Shaping a minibinder against a bacterial nucleoid DNA-binding protein

The starting design is a helical minibinder of 77 residues that lays its second and third helices against a bacterial nucleoid DNA-binding protein. All structures and binding effects described here are computed estimates that only experiments could confirm.

Target sequence: MNKGELVDQVAKMATVTKKQADAVITATFETIMEAVSEGDKVTLVGFGSFESRERKAREGRNPKTGEKMDIPATKVPAFSAGKQFREKVAPPKDE

Starting design: MSEEEIKGLSKKERRRLYRKTVLYLLALMTAIAIIRADEEKGKKLSEEQKKFVAKATKEVKENLKLFAKIKKVEANQ

The predicted pose of the binder on its target:
């Protein structure tokens, strides 16, 4: 499923035009990216959360020279699936 | 909220309003989609679900108007 197919399904299901669905979906992803880049956490109840996580600085070796070099801390975007989403993907059995 | 009220907000306040409006639209549209996905699978909606869908659909329409107003104000500044 690509973005256009998602937009079409959302427009049908939410009873809005394709143009409206596209505008809202586009704005949603832009808003999440901007907020997370600023250090905010975006939580969507019943779905999951988006946040920035830091990878610690560490030491490495320059592959050309063999010399020690510092690998700086980096920030990466991360998604944590909520319980409802996890259970939809992997339903509990016999309970 | 009117366009005049939106113009009277600070840039920071309008950005916050925009983000809240977008996320609320997402929540409403997702809830409607989940309920209608069950209906498409042949499940009948309860009276409570029908009332929720009607109310949520009205909220989507109102917030789409607000969304468009905020975008219009931002485009003119």
């Amino acid at each position: 499923m690509n973005k256009g197919e998602l937009v079409d399904q959302v427009a049908k299901m939410a009873t809005v035009t394709k143009k409206q669905a596209d505008a809202v979906i586009t704005a949603t992803f832009e808003t999440i990216m901007e907020a997370v880049s600023e250090g905010d956490k975006v939580t969507l109840v019943g779905f999951g959360s988006f946040e920035s996580r830091e990878r610690k600085a560490r030491e490495g070796r320059n592959p050309k020279t063999g010399e020690k070099m510092d690998i700086p801390a980096t920030k990466v975007p991360a998604f944590s699936a909520g319980k409802q989403f996890r259970e939809k993907v992997a339903p509990p059995k016999d309970e | 909220m009117s366009e005049e009220e939106i113009k009277g907000l600070s840039k920071k306040e309008r950005r916050r309003l925009y983000r809240k409006t977008v996320l609320y639209l997402l929540a409403l549209m997702t809830a409607i989609a989940i309920i209608r996905a069950d209906e498409e699978k042949g499940k009948k909606l309860s009276e409570e679900q029908k009332k929720f869908v009607a109310k949520a659909t009205k909220e989507v329409k109102e917030n789409l108007k607000l969304f468009a107003k905020i975008k219009k104000v931002e485009a003119n500044q």

The binder's second helix makes most of the contacts. Its Arg15 and Arg19 form salt bridges with target Glu38. Its Val22, Leu25 and Met29 cover a helical surface that includes target Ala14, Val24, Ala27 and Thr28, while Leu23 and Leu26 reach target Val42 and Leu44 on a strand. Farther along, Ala33 meets target Met13 and Arg36 hydrogen-bonds to target Thr15. The third helix contributes Leu64 and Phe67.

Each candidate is made from the best design so far, called the incumbent, and compared with it. Substitutions are always in the binder.

The first candidate changes tyrosine 18 to aspartate and leucine 64 to methionine. Tyr18 grazes target Ala27 and Thr31, and Leu64, on the third helix, rests against target Gln20. In the calculations, the pair is predicted to weaken binding. No reliable bound arrangement emerges, so the new contacts are unknown and neither substitution can be singled out.

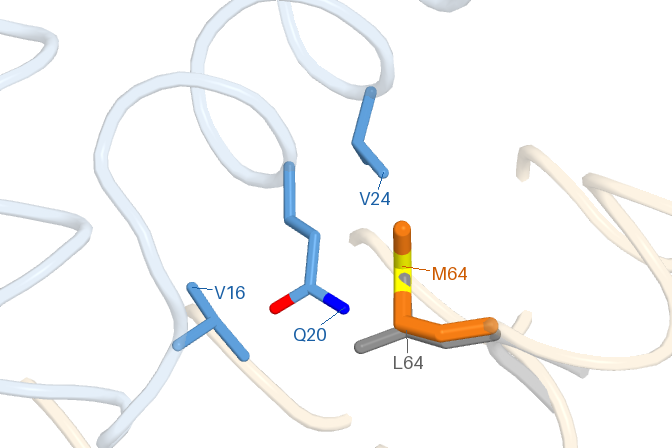
Leucine 64 to methionine near target Val16, Gln20 and Val24, with the old side chain gray, the new one orange and target residues blue. In every panel, a dashed line is a polar contact in that particular model; the text follows the consensus of the predictions, so the two can differ.

The next candidate combines tyrosine 18 to leucine with isoleucine 32 to lysine. Tyr18 lies at the edge of the interface, while Ile32 sits against target Ala14. Against the target, this variant is predicted to perform worse than the incumbent. Its placement is uncertain. A charge beside alanine's methyl group could be costly, but the loss of tyrosine may also matter.

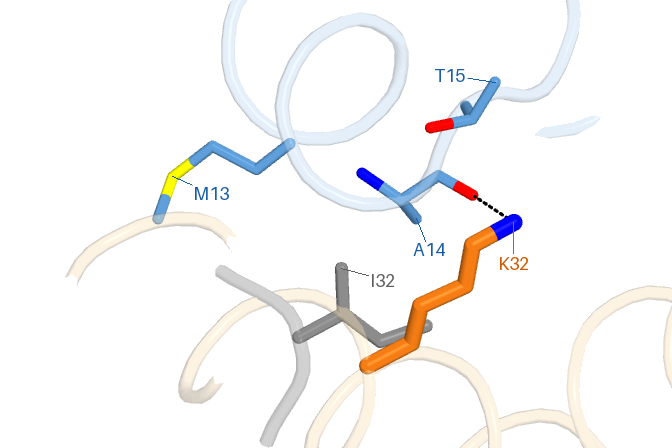
Isoleucine 32 to lysine near target Met13, Ala14 and Thr15.

Phenylalanine 67 to glycine removes a third-helix ring that covers target Ala23 and Ala27. After this substitution, the computed affinity is lower. The binder finds no convincing position. Small alanines leave room for a large partner, and glycine probably leaves that room empty while also destabilizing the helix.

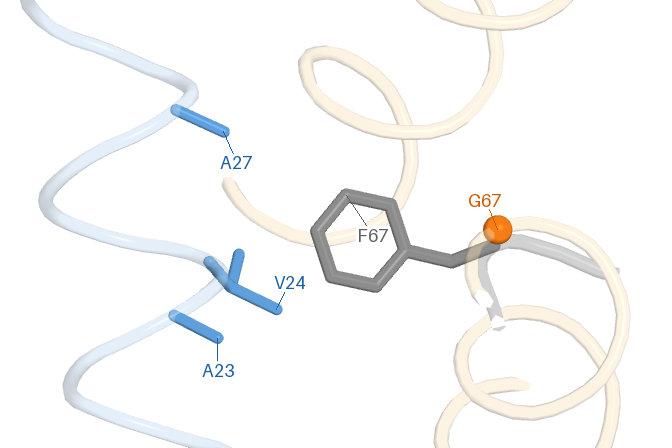
Phenylalanine 67 to glycine, overlaid on the earlier design's pose, near target Ala23, Val24 and Ala27.

Tyrosine 18 to histidine is paired with leucine 26 to tyrosine. Tyr18 brushes target Ala27 and Thr31, and Leu26 makes a hydrophobic contact with target Leu44. The predicted effect on binding is a loss. The complex cannot be modelled with confidence. A hydroxyl may be unwelcome near Leu44, although the histidine clouds that reading.

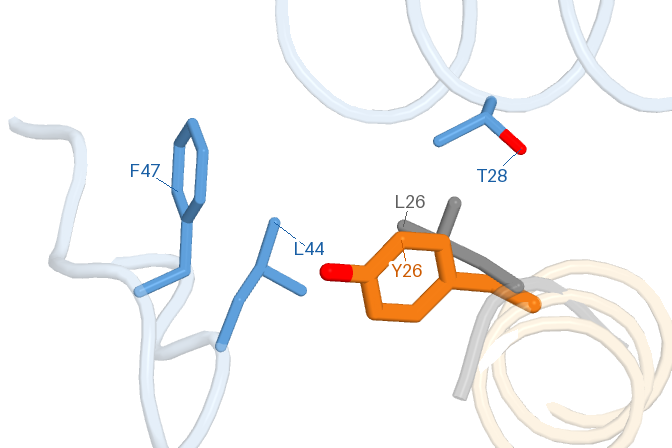
Leucine 26 to tyrosine near target Thr28, Leu44 and Phe47.

Isoleucine 32 to leucine rearranges the branching of the side chain that contacts target Ala14. This variant is expected to keep roughly the same affinity, and the incumbent stays. Leu32 makes only light contact, now with target Met13, which suggests that the original packing contributes little.

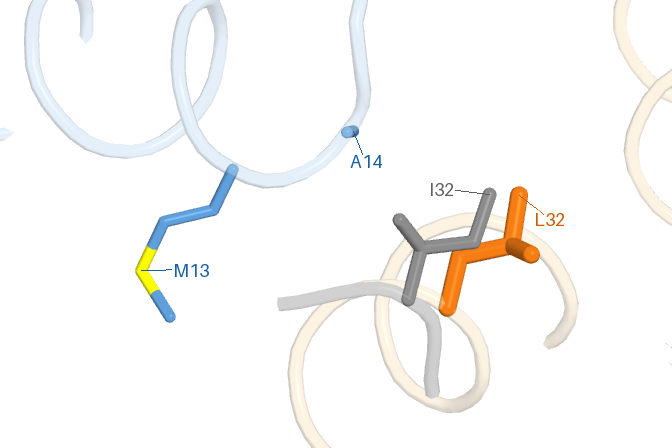
Isoleucine 32 to leucine near target Met13 and Ala14.

Another candidate carries alanine 37 to proline and leucine 64 to glutamate. Ala37 skims target Met13, and Leu64 leans on target Gln20. Grafting these onto the incumbent loosens its predicted grip. No dependable pose results. Either change could be responsible, since proline disrupts helical hydrogen bonding and glutamate puts a charge where a nonpolar group was.

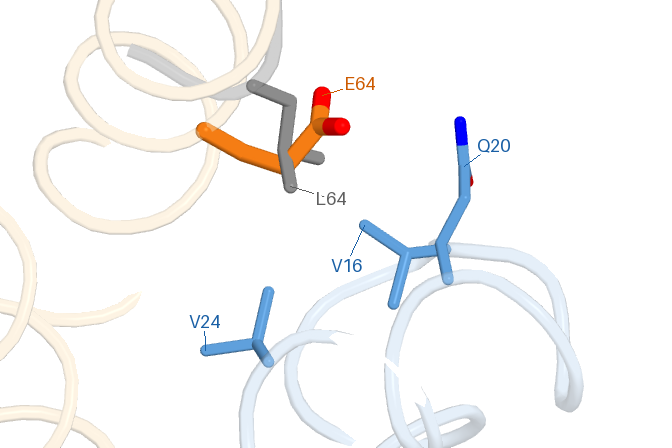
Leucine 64 to glutamate near target Val16, Gln20 and Val24.

Phenylalanine 67 to isoleucine replaces the ring over target Ala23 and Ala27 with a smaller, branched hydrocarbon. The calculations predict weaker binding. Again the binder's position is unresolved. Together with the glycine result, this suggests that hydrophobicity alone is insufficient and that the ring's breadth or shape matters.

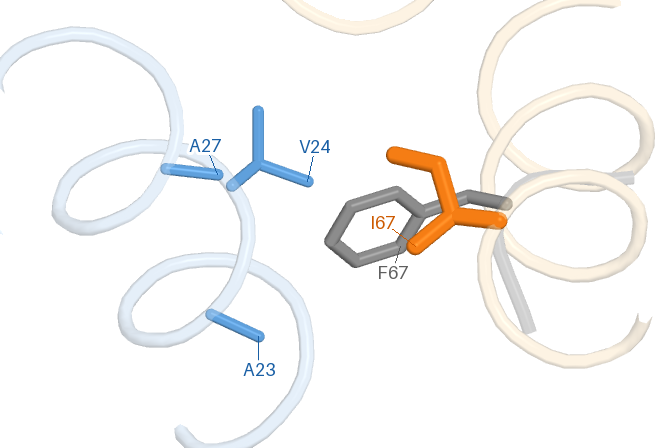
Phenylalanine 67 to isoleucine, overlaid on the earlier design's pose, near target Ala23, Val24 and Ala27.

Leucine 23 to methionine alters the second-helix residue that lies against target Val42. This variant is predicted to perform better and becomes the incumbent. Met23 touches target Val42 and Leu44 only lightly, so the contacts do not explain the gain. Its flexible, unbranched chain may simply fit more easily beside the strand.

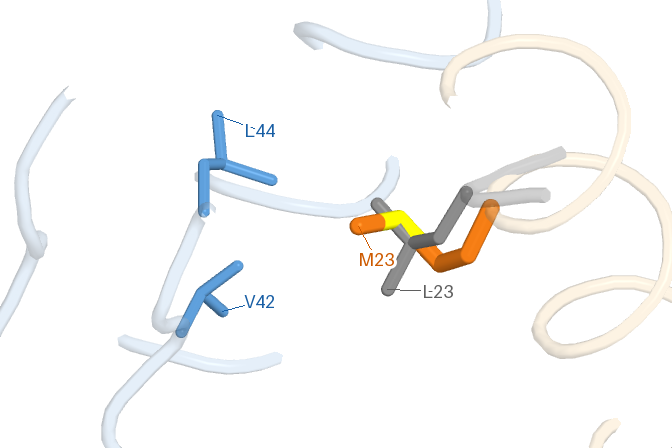
Leucine 23 to methionine near target Val42 and Leu44.

Tyrosine 18 to phenylalanine comes with phenylalanine 67 to proline. The old residues flank target Ala27, Tyr18 loosely and Phe67 closely. With both substitutions, the computed affinity is much lower. No trustworthy complex is obtained. Proline is the likelier cause, as it removes the ring and can distort the third helix, but it is not tested alone.

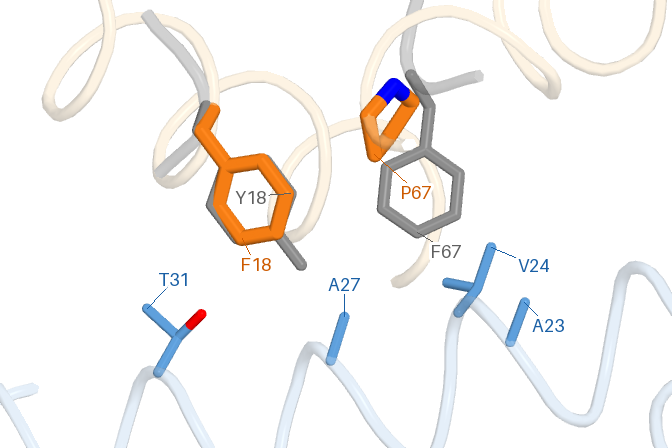
Phenylalanine 67 to proline and tyrosine 18 to phenylalanine, overlaid on the earlier design's pose, near target Ala23, Val24, Ala27 and Thr31.

The following candidate joins alanine 33 to valine with lysine 71 to arginine. Ala33 contacts target Met13, and Lys71, on the third helix, just reaches target Ala23. The prediction is a large gain, and both substitutions enter the incumbent. Each new residue keeps its partner, but the surroundings shift. Binder Arg36 gains a hydrogen bond to the backbone of target Met13, binder Glu40 settles against that methionine, and binder Leu64 meets target Val16, while binder Ile32 eases off target Ala14. Valine's extra bulk may seat this end of the helix better, though the credit belongs to the pair.

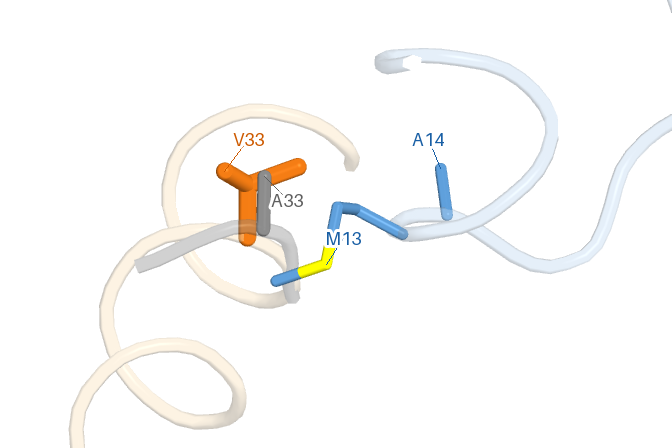
Alanine 33 to valine near target Met13 and Ala14.

Valine 22 to isoleucine adds one carbon to a side chain set against target Ala27 and Thr28. The variant is predicted to lose much of its affinity. Ile22 has the same partners, so the contacts alone give no explanation. One plausible inference is that the two helices sit too close here to accommodate anything longer.

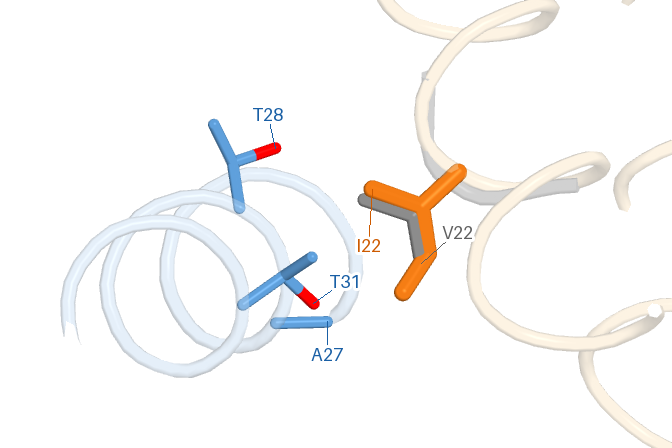
Valine 22 to isoleucine near target Ala27, Thr28 and Thr31.

Three second-helix substitutions come together next: arginine 15 to lysine, leucine 26 to phenylalanine and isoleucine 34 to arginine. Arg15 pairs with target Glu38, Leu26 now contacts target Thr28 and Leu44, and Ile34 has no lasting partner. Adding them improves the modelled grip, and all three are carried forward. Lys15 preserves the salt bridge, Phe26 offers a larger surface to the same partners, and Arg34 hydrogen-bonds to the backbone of target Gly46 in a loop. The ring and the new bond could both help, but this candidate cannot separate them.

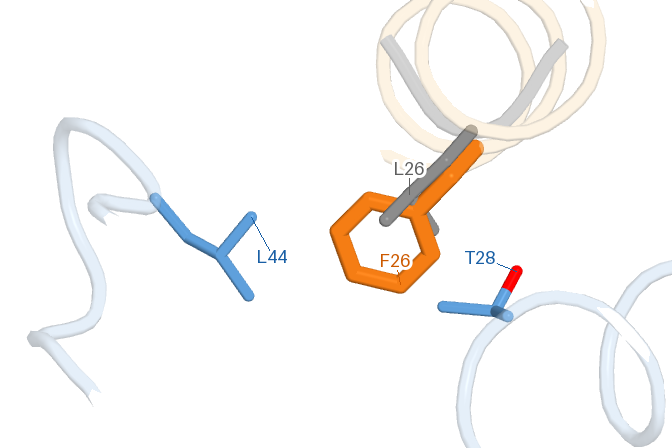
Leucine 26 to phenylalanine near target Thr28 and Leu44.

Phenylalanine 26 to tyrosine adds a hydroxyl to the ring lying between target Thr28 and Leu44. This is predicted to weaken binding greatly. Tyr26 keeps Leu44 but loses Thr28, and a new contact between binder Val33 and target Ala14 does not compensate. The hydroxyl probably crowds the site or is shielded from water without finding a partner.

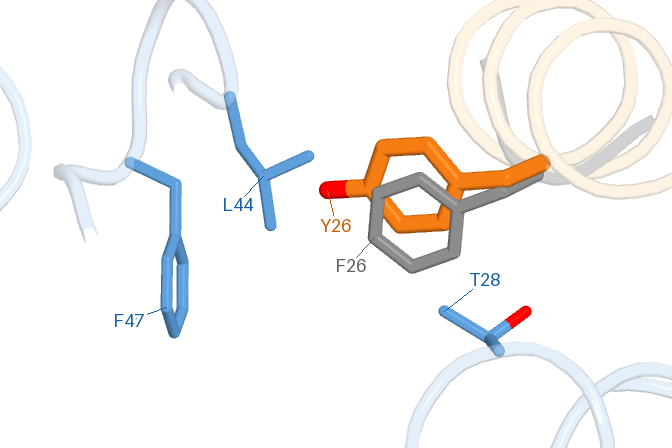
Phenylalanine 26 to tyrosine near target Thr28, Leu44 and Phe47.

Leucine 25 to tyrosine and leucine 64 to phenylalanine introduce two aromatic rings. Leu25 rests on target Val24, and Leu64 on target Val16 and Gln20. The variant is expected to perform far worse than the incumbent. The model cannot place it reliably. Overfilling is a reasonable guess, at either position or both.

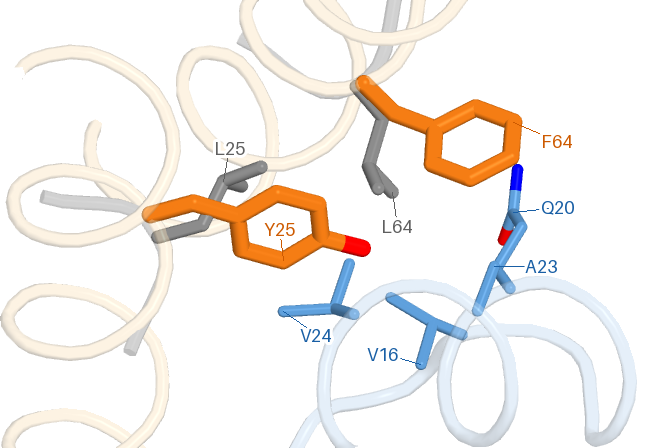
Leucine 64 to phenylalanine and leucine 25 to tyrosine near target Val16, Gln20, Ala23 and Val24.

Phenylalanine 26 to leucine restores the original residue at the contact with target Thr28 and Leu44. After this reversal, the predicted affinity is lower. Leu26 reaches both partners, but a distant salt bridge between binder Glu40 and target Lys12 disappears. This isolates phenylalanine as a contributor to the earlier three-part gain, probably because it fills the site more completely.

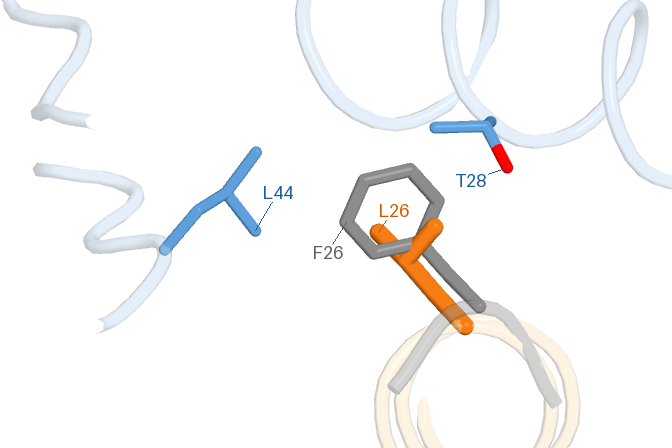
Phenylalanine 26 to leucine near target Thr28 and Leu44.

Tyrosine 18 to threonine accompanies phenylalanine 26 to histidine. Tyr18 is in glancing contact with target Ala27 and Thr31, while Phe26 lies against target Thr28 and Leu44. The computed result is a large loss. No credible pose remains. Histidine's smaller, polar ring may suit this site poorly, although the threonine could share the blame.

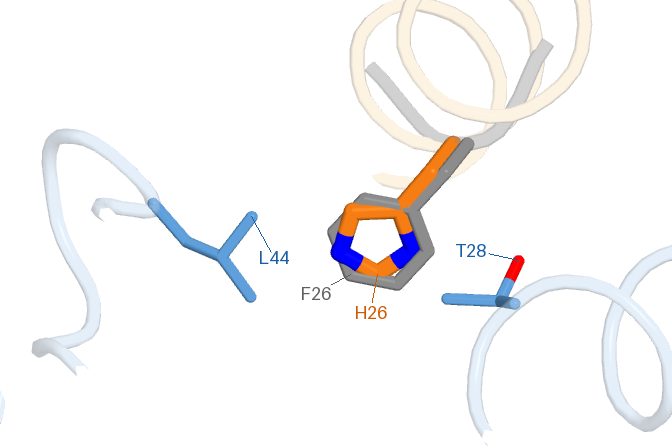
Phenylalanine 26 to histidine, overlaid on the earlier design's pose, near target Thr28 and Leu44.

A further candidate combines valine 22 to isoleucine, arginine 34 to methionine and arginine 71 to glutamate. Val22 contacts target Ala27 and Thr28, Arg34 bonds to the backbone of target Gly46, and Arg71 grazes target Ala23. It is predicted to lose considerable affinity. Ile22 keeps its partners, Met34 trades the hydrogen bond for packing against target Gln84, and Glu71 makes no stable contact. Binder Phe67 also loses target Ala27, as might happen if the helices were pushed apart. Ile22 alone is already very costly in the predictions, so little can be concluded about the other two.

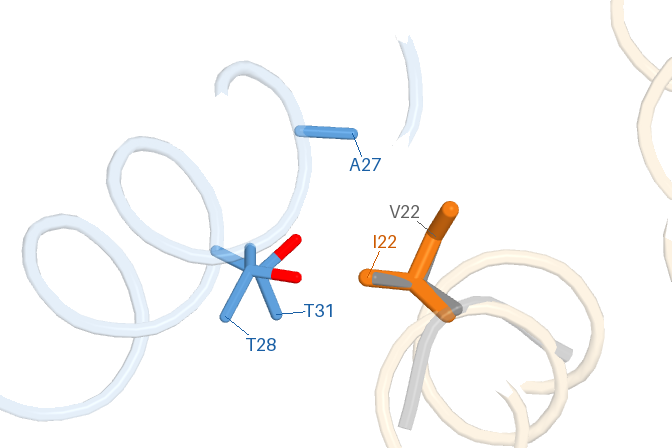
Valine 22 to isoleucine near target Ala27, Thr28 and Thr31.

Leucine 25 to alanine is combined with arginine 34 to histidine and alanine 37 to glutamate. The old residues respectively cover target Val24, bond to target Gly46 and brush target Met13. Placing these on the incumbent sharply loosens its predicted grip. Ala25 scarcely reaches Val24, His34 has no steady partner, and binder Phe26 and Glu40 lose target Leu44 and Lys12, respectively. There are additions too: Glu37 forms a salt bridge with target Lys88, binder Lys41 no longer sits near that like charge, and binder Met23 and Met29 pick up target Thr28 and Ala21. These apparently cannot repay the lost packing and bonds.

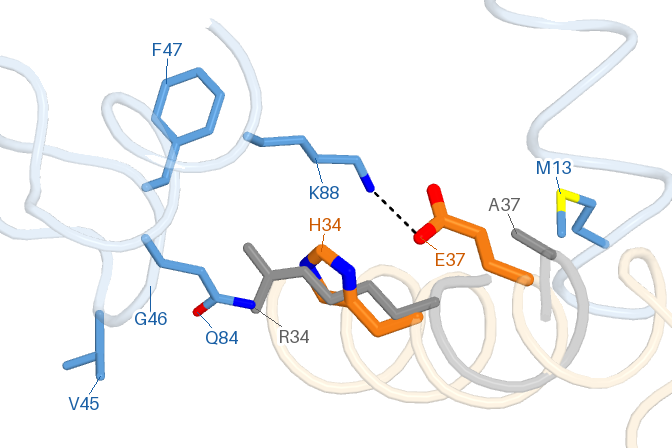
Arginine 34 to histidine and alanine 37 to glutamate near target Met13, Gly46, Gln84 and Lys88.

Isoleucine 32 to leucine is tried on the present incumbent, where Ile32 only skims target Met13 and Ala14. The calculations predict essentially unchanged binding, and the incumbent stays. Leu32 sits more firmly on Ala14, while binder Arg36 loses its hydrogen bonds to target Met13 and Thr15. The effects may cancel, or both may be small.

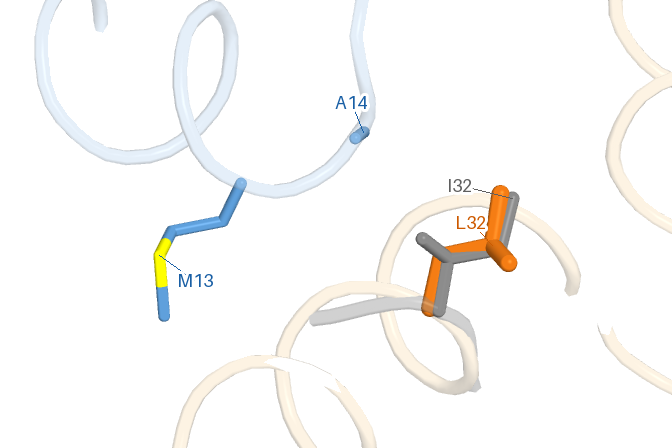
Isoleucine 32 to leucine beside target Met13 and Ala14.

The best design overall therefore differs from the start by Lys15, Met23, Phe26, Val33, Arg34 and Arg71. Its interface is modelled with confidence, and its predicted binding is far better than that of the starting design.

Final design: MSEEEIKGLSKKERKRLYRKTVMYLFALMTAIVRIRADEEKGKKLSEEQKKFVAKATKEVKENLKLFAKIRKVEANQ

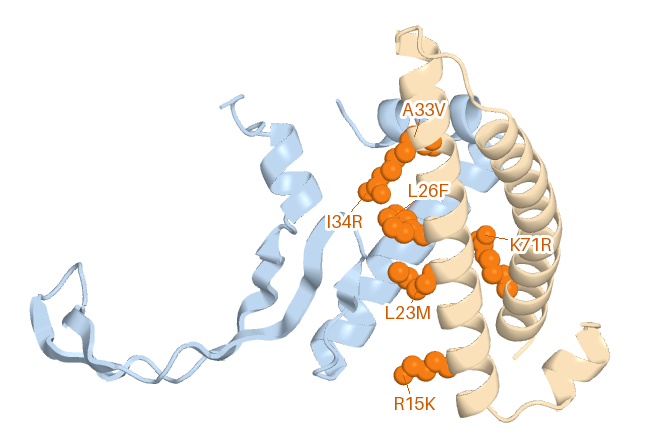
The whole final complex, with the target pale blue, the binder pale orange and side chains that differ from the start shown as orange spheres.

For this target, the predictions favor a nonpolar core with closely matched side-chain sizes. The clearest preferences are binder Val22 against target Ala27 and Thr28, binder Phe26 between target Thr28 and Leu44, and binder Phe67 over target Ala23, Val24 and Ala27. Flexible methionine is preferred to leucine at binder position 23, while position 32 accepts leucine or isoleucine. Binder Leu25, Met29 and Leu64 complete the core around target Ala14, Val16, Gln20 and Val24, though none is tested alone.

Around that core, the favored design places positive Lys15 and Arg19 by the target's acidic Glu34 and Glu38. Its Val33, Arg36 and Glu40 gather around target Met13, with Glu40 also pairing with target Lys12, and its Arg34 reaches the backbone of target Gly46. These rim features have less direct support than the core preferences.

The predictions argue against lengthening binder position 22, putting tyrosine or a smaller side chain at 26, and removing the ring at 67. They also advise caution with helical prolines, charges in the core and replacements for binder Tyr18, all of which appear only in combinations predicted to bind less well. A new salt bridge at the rim is unlikely to be worth a poorer fit at the center.